# Reading a Binding Site on an FtsK Gamma Domain

An exposed arginine sits at the start of this site, in a loop that leads into a helix. It offers a positive charge on a long, flexible side chain, and a binder must find a way to live with it. The target is the FtsK gamma domain-containing protein from *Flavobacterium*; gamma domains of FtsK are known for recognizing specific DNA sequences.

Target sequence: MKIKEIVVNATLETTIGTVNNEDLINLILSLKGKDSIRGSRLQVEFKKGYHWAFKVLDCLERNSIISAPDKYGDRKILVDDAFFDYDFLIIPVLN

The binder is an 81-residue minibinder, a small helical protein.

Starting binder sequence: MIEEKIEKLKDFLKEIGLPAELIQSHLQDLKEYVEAIKAGESGSEKLLEEVLKLIQNDVDTSDDISPEDKKELRRLIREIQ

The two are predicted to dock like this:
């Protein structure tokens, strides 16, 4: 069994309270097969505001799952298909 | 035409201080859906409306944006629809 730790900034923020661990893992798994994601698409898909979307994007970027945004707001998915075979473990940390 | 109205919306969102990444993300969706509408793709008008509602909601729920600016945003969005 292969484990991949996903570090989430839990300090001072309510991001974890609006995205439970199962929801975050399912979101990560939903990236399989895509070349990129965009914040507005996350908002539509999950019916959430932009503050939530940016916290999720920041989390994914800090874990090297997605790139920084390009000039169109698109973020490339940086992991290959093998990444999605891991069992993900969400690690909340304080900064 | 509609591209000009979308450009006005972009300029306004920048003026009222929405994050640049958010603005570009929504604008890219709007541009893609406009192209799909021109190509006759079914369902694209509904998707355009959904993005416009998302933009309206992002602004309407902001405490930092004046009622006057929220009203102007509604006007600009209606011009696109």
């Amino acid at each position: 069994m292969k484990i991949k730790e996903i570090v989430v900034n839990a300090t001072l923020e309510t991001t974890i309270g609006t995205v439970n661990n199962e929801d975050l893992i399912n979101l990560i798994l939903s990236l399989k097969g895509k070349d990129s994601i965009r914040g507005s698409r996350l908002q539509v898909e999950f019916k959430k505001g932009y503050h939530w979307a940016f916290k999720v994007l920041d989390c994914l970027e800090r874990n090297s799952i997605i790139s920084a945004p390009d000039k169109y707001g698109d973020r490339k998915i940086l992991v290959d298909d093998a990444f999605f075979d891991y069992d993900f473990l969400i690690i909340p940390v304080l900064n | 035409m509609i591209e000009e109205k979308i450009e006005k919306l972009k300029d306004f969102l920048k003026e009222i201080g929405l994050p640049a990444e958010l603005i570009q993300s929504h604008l890219q969706d709007l541009k893609e859906y406009v192209e799909a509408i021109k190509a006759g793709e079914s369902g694209s008008e509904k998707l355009l409306e959904e993005v416009l509602k998302l933009i309206q909601n992002d602004v309407d729920t902001s405490d930092d944006i004046s009622p006057e600016d929220k009203k102007e945003l509604r006007r600009l969005i209606r011009e696109i629809q």

That arginine is Arg38 of the target. Near it lie Ser40, Arg41 and Gln43, then an oily patch made by Tyr50 and Phe54, and a loop containing Pro69, Tyr72 and Arg75. In the starting design, the binder's helix 2 covers most of this surface. Its Asp29 and Glu32 pair with Arg38, its Leu22 rests on the oily patch, and its Glu21 pairs with Arg75. Helix 3 adds Leu54 and Asp58 near Gln43.

The structures and the binding outcomes alike are computed estimates of interface quality, and no experiment stands behind them.

## Trial 1: T61S

Thr61, in the binder's helix 3, has no lasting contact with the target. T61S removes a methyl group and keeps the hydroxyl. Can a change away from the interface matter?

The new design is predicted to bind about equally well, so the starting design remains the best design so far. Ser61 also touches nothing. Gln24 and Tyr33 each lose a hydrogen bond to the target, yet the prediction hardly moves. The likely reason is that both residues are small, polar and clear of the target.

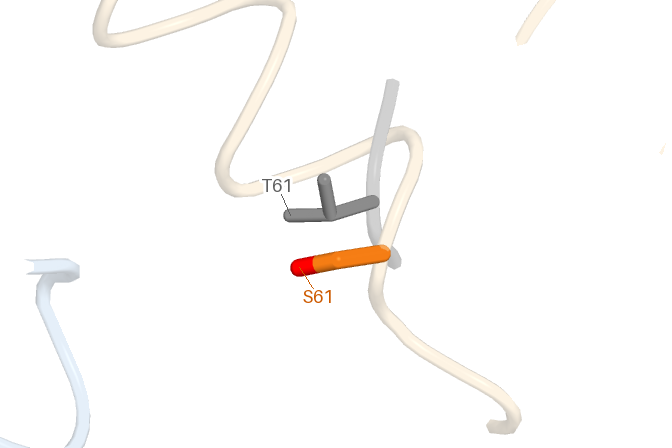
Close-up of T61S, with the old side chain in gray and the new one in orange; no target residue is close enough to be drawn. Dashes in these pictures mark polar contacts in a single prediction; the discussion ignores those that don't recur across predictions.

## Trial 2: L18F

Leu18 lies in the loop before helix 2, without a steady contact of its own. L18F puts a larger aromatic ring there, with target Tyr50 nearby. Would the ring find a partner?

The substitution is predicted to bind worse and is not kept. The model gives no dependable placement for the altered interface, so its contacts cannot explain the result. Since both side chains are oily, the extra bulk is the likelier problem.

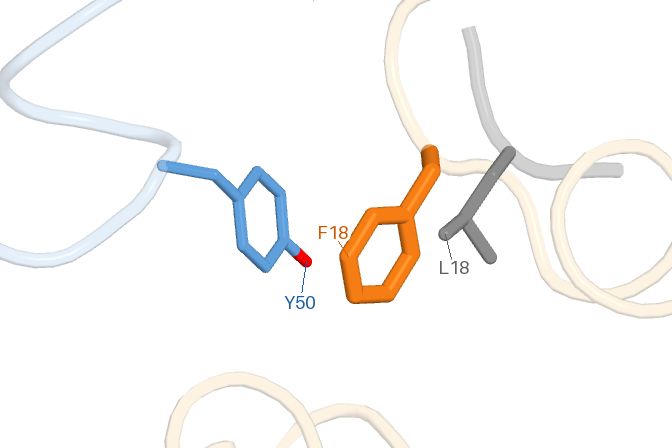
Close-up of L18F, with target residue Tyr50 drawn.

## Trial 3: E21R

Glu21, in helix 2, packs against target Phe54 and Pro69 and forms a salt bridge with Arg75. E21R keeps a long side chain but reverses its charge. Does length or charge matter more here?

The predicted effect is negative, and the starting design stays in front. No reliable new contacts can be read. Charge offers a plausible reason: an arginine facing Arg75 would meet repulsion where glutamate found attraction.

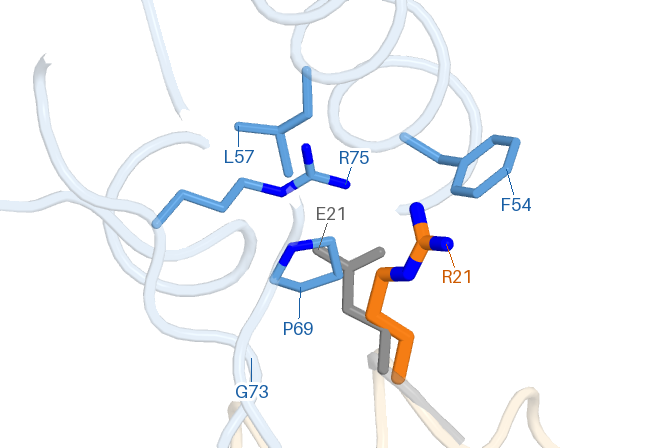
Close-up of E21R, with target residues Phe54, Leu57, Pro69, Gly73 and Arg75 drawn.

## Trial 4: E21Y

The same Glu21 can be replaced by an aromatic residue. E21Y gives up the negative charge but brings a ring close to Phe54 and Pro69. Could packing make up for the lost salt bridge?

This version is also predicted to bind worse, and it is set aside. Its modelled interface is too uncertain to show where the ring goes. The simplest inference is that a neutral tyrosine cannot replace the charge pairing with Arg75.

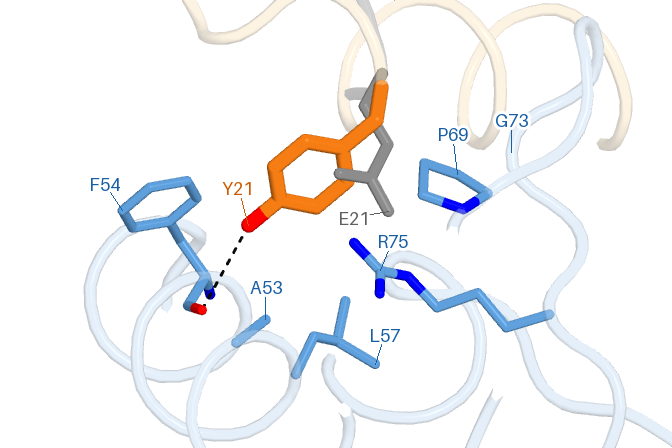
Close-up of E21Y, with target residues Ala53, Phe54, Leu57, Pro69, Gly73 and Arg75 drawn.

## Trial 5: E32M

Further along helix 2, Glu32 forms a salt bridge with target Arg38. E32M substitutes a flexible, oily side chain of similar length. Can methionine serve beside an arginine?

The predicted effect is negative, so Glu32 stays. The new pose is not settled enough to list contacts. Methionine has no charge to offer Arg38, which probably accounts for the loss.

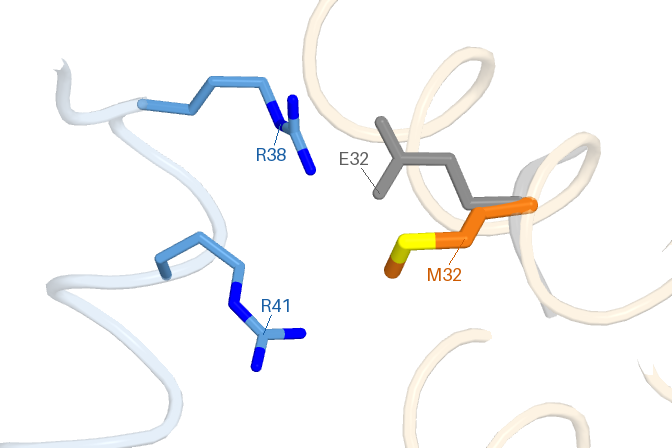
Close-up of E32M, with target residues Arg38 and Arg41 drawn.

## Trial 6: Y33D and E50Q

Two substitutions arrive together. Y33D replaces a helix 2 tyrosine that hydrogen-bonds to target Arg41 with a shorter, negatively charged residue. E50Q neutralizes a helix 3 glutamate that makes only marginal contact with Val44. Might a new charge near Arg41 help?

The pair is predicted to bind worse, and neither change is carried forward. The interface is not modelled with confidence, so the contacts leave the cause open. Losing tyrosine's reach may contribute, but the two effects cannot be separated.

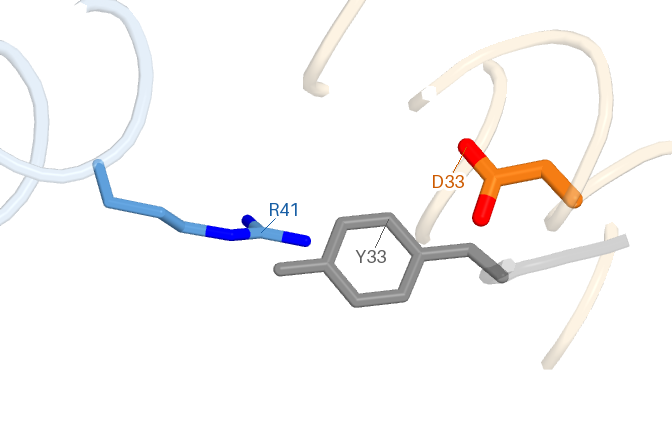
Close-up of Y33D, with target residue Arg41 drawn.

## Trial 7: V51S and D58N

Both substitutions fall in helix 3. V51S makes a residue without steady target contacts polar. D58N removes the charge from a residue that hydrogen-bonds to Gln43 and packs against Tyr50. Does Asp58 need its charge?

The double substitution is predicted to bind better and becomes the best design so far. Asn58 keeps both contacts, while Ser51 still has none. Leu54 now packs against Ser40, though Gln24 loses its bond to the backbone of Lys71 and His26 its packing on Ser40. Asparagine is polar enough to keep the bond to Gln43 without a charge, but the gain cannot be assigned to either change.

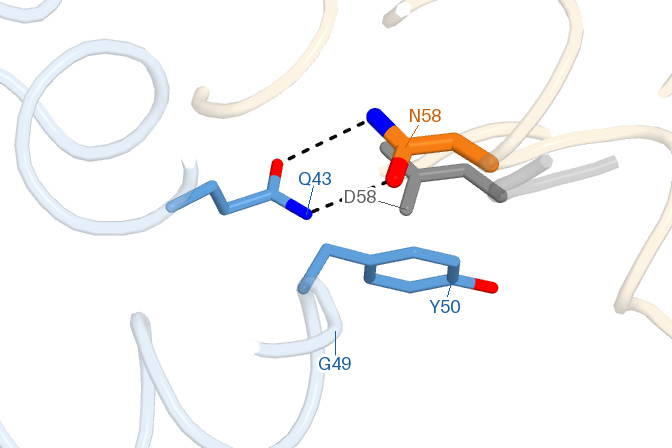
Close-up of D58N, with target residues Gln43, Gly49 and Tyr50 drawn.

## Trial 8: E21Y

E21Y returns, now on the improved helix 3 background. Glu21 still packs against Phe54 and Pro69 and pairs with Arg75. Does the new setting make tyrosine more acceptable?

It is predicted to bind far worse, and Glu21 is retained. Again no trustworthy pose emerges. The missing negative charge remains the likely reason, now with a larger predicted penalty.

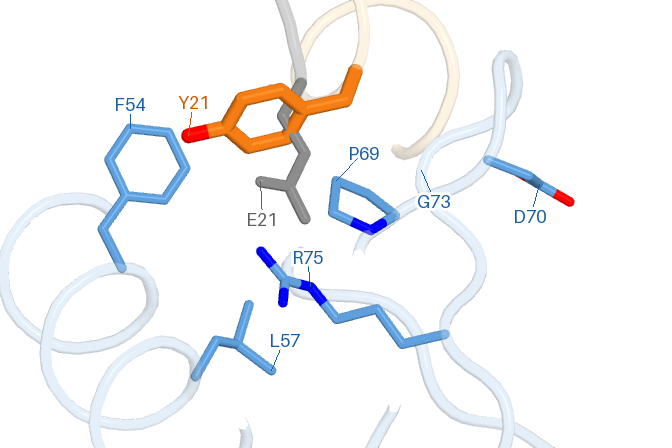
Close-up of E21Y on the newer background, with target residues Phe54, Leu57, Pro69, Asp70, Gly73 and Arg75 drawn.

## Trial 9: E21K

E21K puts a positively charged, flexible lysine where Glu21 packs against Phe54 and Pro69 and pairs with Arg75. Would lysine behave differently from arginine?

The predicted effect is strongly negative, and the substitution is dropped. The model supplies no firm contacts for Lys21. Like arginine, it would bring positive charge towards Arg75, so repulsion is a reasonable inference.

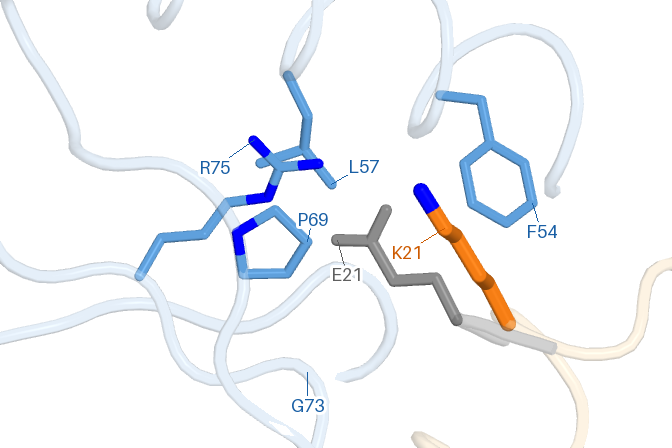
Close-up of E21K, with target residues Phe54, Leu57, Pro69, Gly73 and Arg75 drawn.

## Trial 10: S25Y

Ser25, in the middle of helix 2, packs against Arg38 and hydrogen-bonds to both the backbone and side chain of Ser40. S25Y keeps a hydroxyl but adds a large ring. Is there room for it?

The design is predicted to bind far worse, leaving Ser25 in place. No confident arrangement shows what Tyr25 touches. Its much greater size is the likely difficulty at a position where serine sits close to the target.

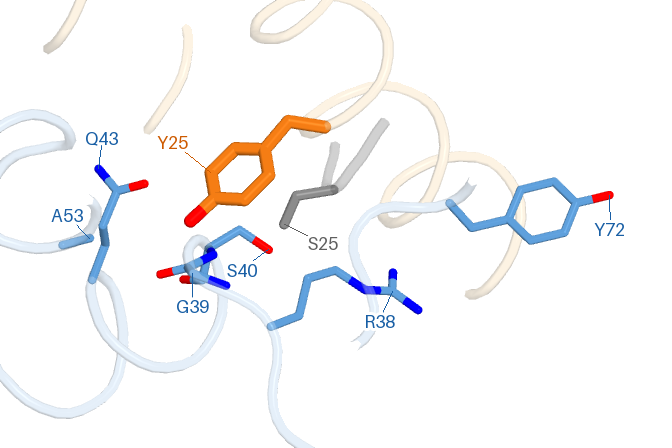
Close-up of S25Y, with target residues Arg38, Gly39, Ser40, Gln43, Ala53 and Tyr72 drawn.

## Trial 11: L54I

Leu54, in helix 3, packs against target Ser40 and Gln43. L54I keeps the same atoms' worth of oily bulk but branches it differently. Does that shape matter?

The answer is a negative predicted effect, so leucine stays. Ile54 packs against Gln43 and Val44 instead, while His26 gains packing on Ser40 and a hydrogen bond to Gln43. These contacts do not explain the loss by themselves; side-chain shape is a tentative reason.

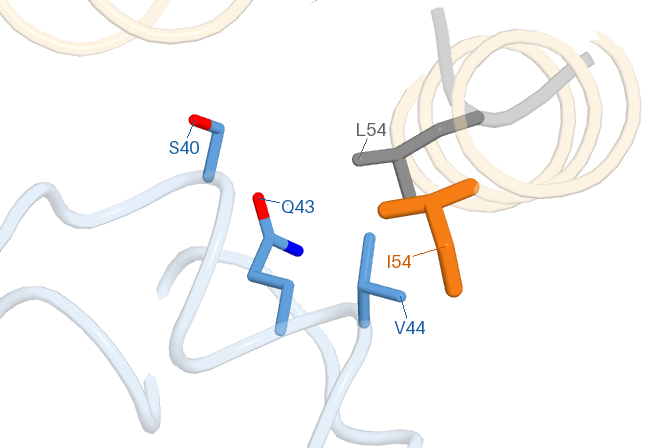
Close-up of L54I, with target residues Ser40, Gln43 and Val44 drawn.

## Trial 12: E21A

E21A cuts Glu21 back to a methyl group, removing the side chain that packs against Phe54 and Pro69 and pairs with Arg75. Is an empty space better tolerated than a wrong charge or a ring?

It is predicted to bind far worse and is not adopted. The pose is again unreliable. Alanine brings neither repulsion nor bulk, so the result supports the inference that glutamate's own charge is useful here.

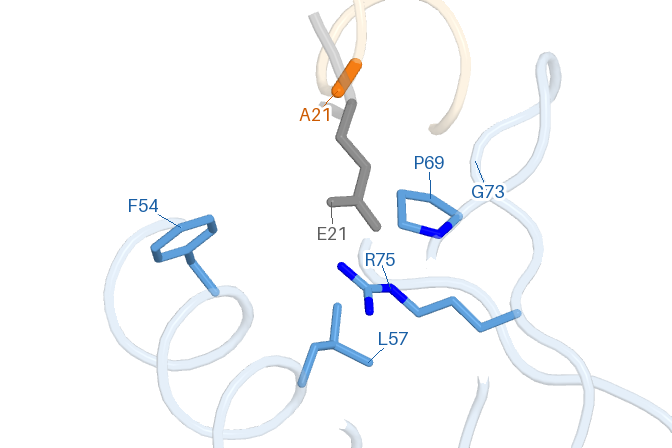
Close-up of E21A, with target residues Phe54, Leu57, Pro69, Gly73 and Arg75 drawn.

## Trial 13: Q24A

Gln24, in helix 2, now packs only against target Tyr72. Q24A shortens it and removes its polar group. Is the longer side chain needed?

The substitution is predicted to bind better, and Ala24 joins the best design so far. It still packs against Tyr72. A small, nonpolar residue seems sufficient beside that ring, although the unchanged contact does not fully explain the gain.

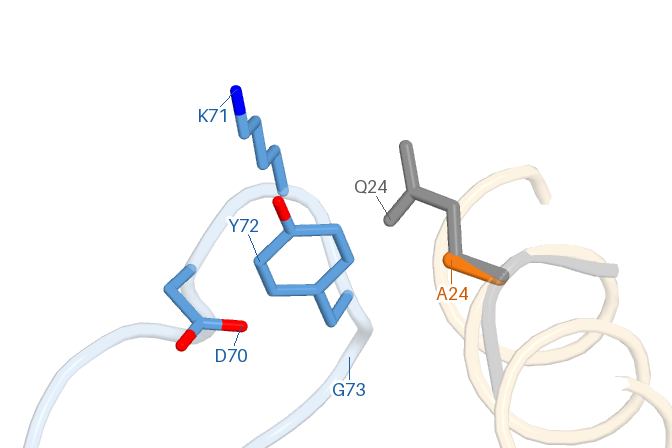
Close-up of Q24A, with target residues Asp70, Lys71, Tyr72 and Gly73 drawn.

## Trial 14: Q28W

Gln28, one turn further along helix 2, packs against Arg38 and Tyr72. Q28W offers both a broad aromatic surface. Would more surface mean a better fit?

The design is predicted to bind far worse, so Gln28 remains. Trp28 touches the same two residues, and Ser25 gains hydrogen bonds to Arg38 and, through its own backbone, to Ser40. However, Glu32 loses its salt bridge with Arg38. Tryptophan's bulk may disturb that neighbouring charge pair.

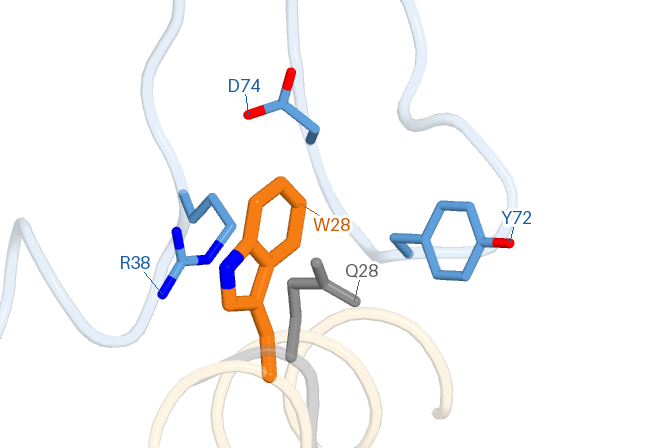
Close-up of Q28W, with target residues Arg38, Tyr72 and Asp74 drawn.

## Trial 15: Q28D

Q28D tests a short, negatively charged residue in place of the glutamine that packs against Arg38 and Tyr72. Would another charge near Arg38 be welcome?

The predicted effect is negative, and glutamine is kept. Asp28 does form a salt bridge with Arg38 and still packs against Tyr72. Leu18 and Pro19 gain packing on Tyr50 and His51, and the backbone of Ser25 bonds to Arg38. Yet Ser25 and Asp29 lose their hydrogen bonds to Ser40. The added charge pair probably does not repay those losses.

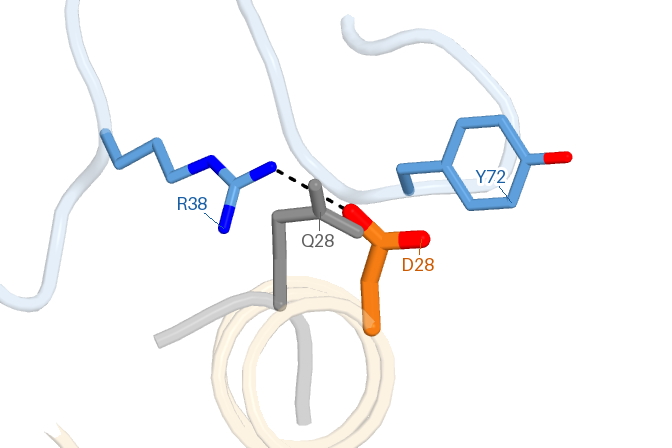
Close-up of Q28D, with target residues Arg38 and Tyr72 drawn.

## Trial 16: D29S

Asp29, in helix 2, forms a salt bridge with Arg38 and a hydrogen bond to Ser40. D29S keeps a small polar side chain but removes the charge. Is polarity enough?

It is predicted to bind far worse, and Asp29 stays. No dependable contacts are available for Ser29. Serine could still hydrogen-bond, but it cannot form a salt bridge with Arg38, which is the likely cost.

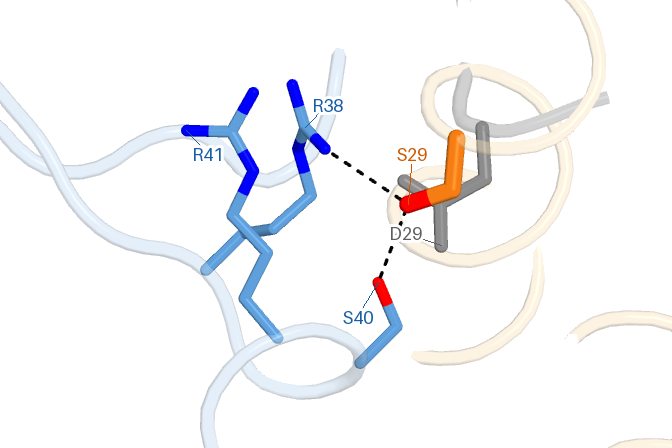
Close-up of D29S, with target residues Arg38, Ser40 and Arg41 drawn.

## Trial 17: S25N

Ser25 packs against Arg38 and hydrogen-bonds to the backbones of Gly39 and Ser40 and to the side chain of Ser40. S25N is a modest increase in size that stays polar and uncharged. Can this position use a little more reach?

The predicted effect is positive, making this the best design so far. Asn25 packs against Arg38 and Ser40 and hydrogen-bonds to the backbones of Gly39, Ser40 and Gly73. The longer polar side chain plausibly helps by reaching Gly73 as well.

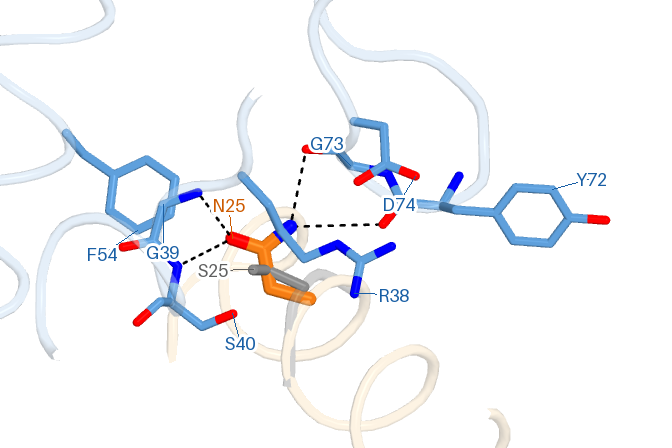
Close-up of S25N, with target residues Arg38, Gly39, Ser40, Phe54, Tyr72, Gly73 and Asp74 drawn.

## Trial 18: L22I and E32W

Two helix 2 substitutions come together. L22I reshapes an oily residue that packs against Tyr50 and Phe54. E32W exchanges a glutamate that pairs with Arg38 and Arg41 for a large aromatic residue. Can packing do the work of both?

The combination is predicted to bind far worse, and neither change is kept. Ile22 packs against Ser40 and Phe54, losing Tyr50, while Trp32 packs against Arg38 without a salt bridge. Lost charge pairing is a likely contributor, but the separate effects remain unresolved.

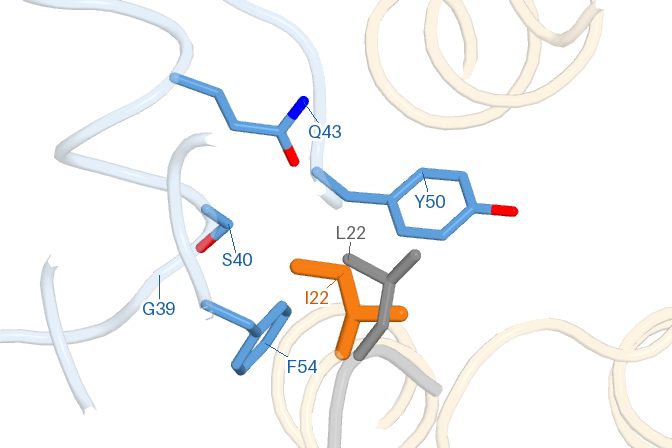
Close-up of L22I, with target residues Gly39, Ser40, Gln43, Tyr50 and Phe54 drawn.

## The best design overall

The best design overall is the one reached with S25N. It carries V51S, D58N, Q24A and S25N, and is predicted to bind far better than the starting design.

Final binder sequence: MIEEKIEKLKDFLKEIGLPAELIANHLQDLKEYVEAIKAGESGSEKLLEESLKLIQNNVDTSDDISPEDKKELRRLIREIQ

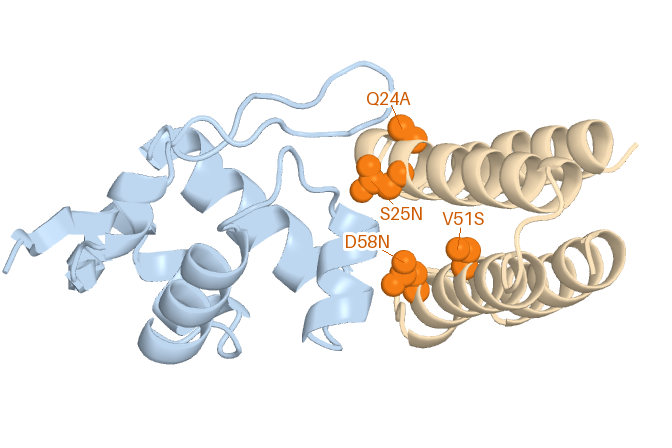
The whole final complex, with the target in pale blue, the binder in pale orange and the side chains that differ from the start as orange spheres.

## What this target wants from a binder

The predictions favor a helix 2 that matches the target's positive charges. Glutamate at position 21 suits Arg75: arginine, lysine, tyrosine and alanine all fare worse there. Aspartate at 29 and glutamate at 32 suit Arg38 and Arg41. Serine at 29 and methionine at 32 lose ground, while tryptophan at 32 was tried only alongside L22I. More negative charge is not always better, since aspartate at 28 is also unfavorable.

Between those charges, size matters. Position 25 favors asparagine, which stays polar and reaches several backbone groups; tyrosine is predicted to be much worse. Alanine is enough at 24 beside Tyr72, whereas 28 favors glutamine over tryptophan or aspartate.

For the oily contacts, leucine at 22 covers Tyr50 and Phe54, though its replacement was never tested alone. Leucine at 54 is favored over isoleucine, and leucine at 18 over phenylalanine. Asparagine at 58 keeps its contacts with Gln43 and Tyr50, but its benefit cannot be separated from that of serine at 51. The roles of Tyr33 and Glu50 are similarly unresolved, and position 61 accepts threonine or serine about equally.

The predictions therefore favor keeping the acidic residues opposite the arginines, using compact polar contacts around Ser40, and avoiding bulky aromatic residues at the tightly packed helix 2 positions tested here.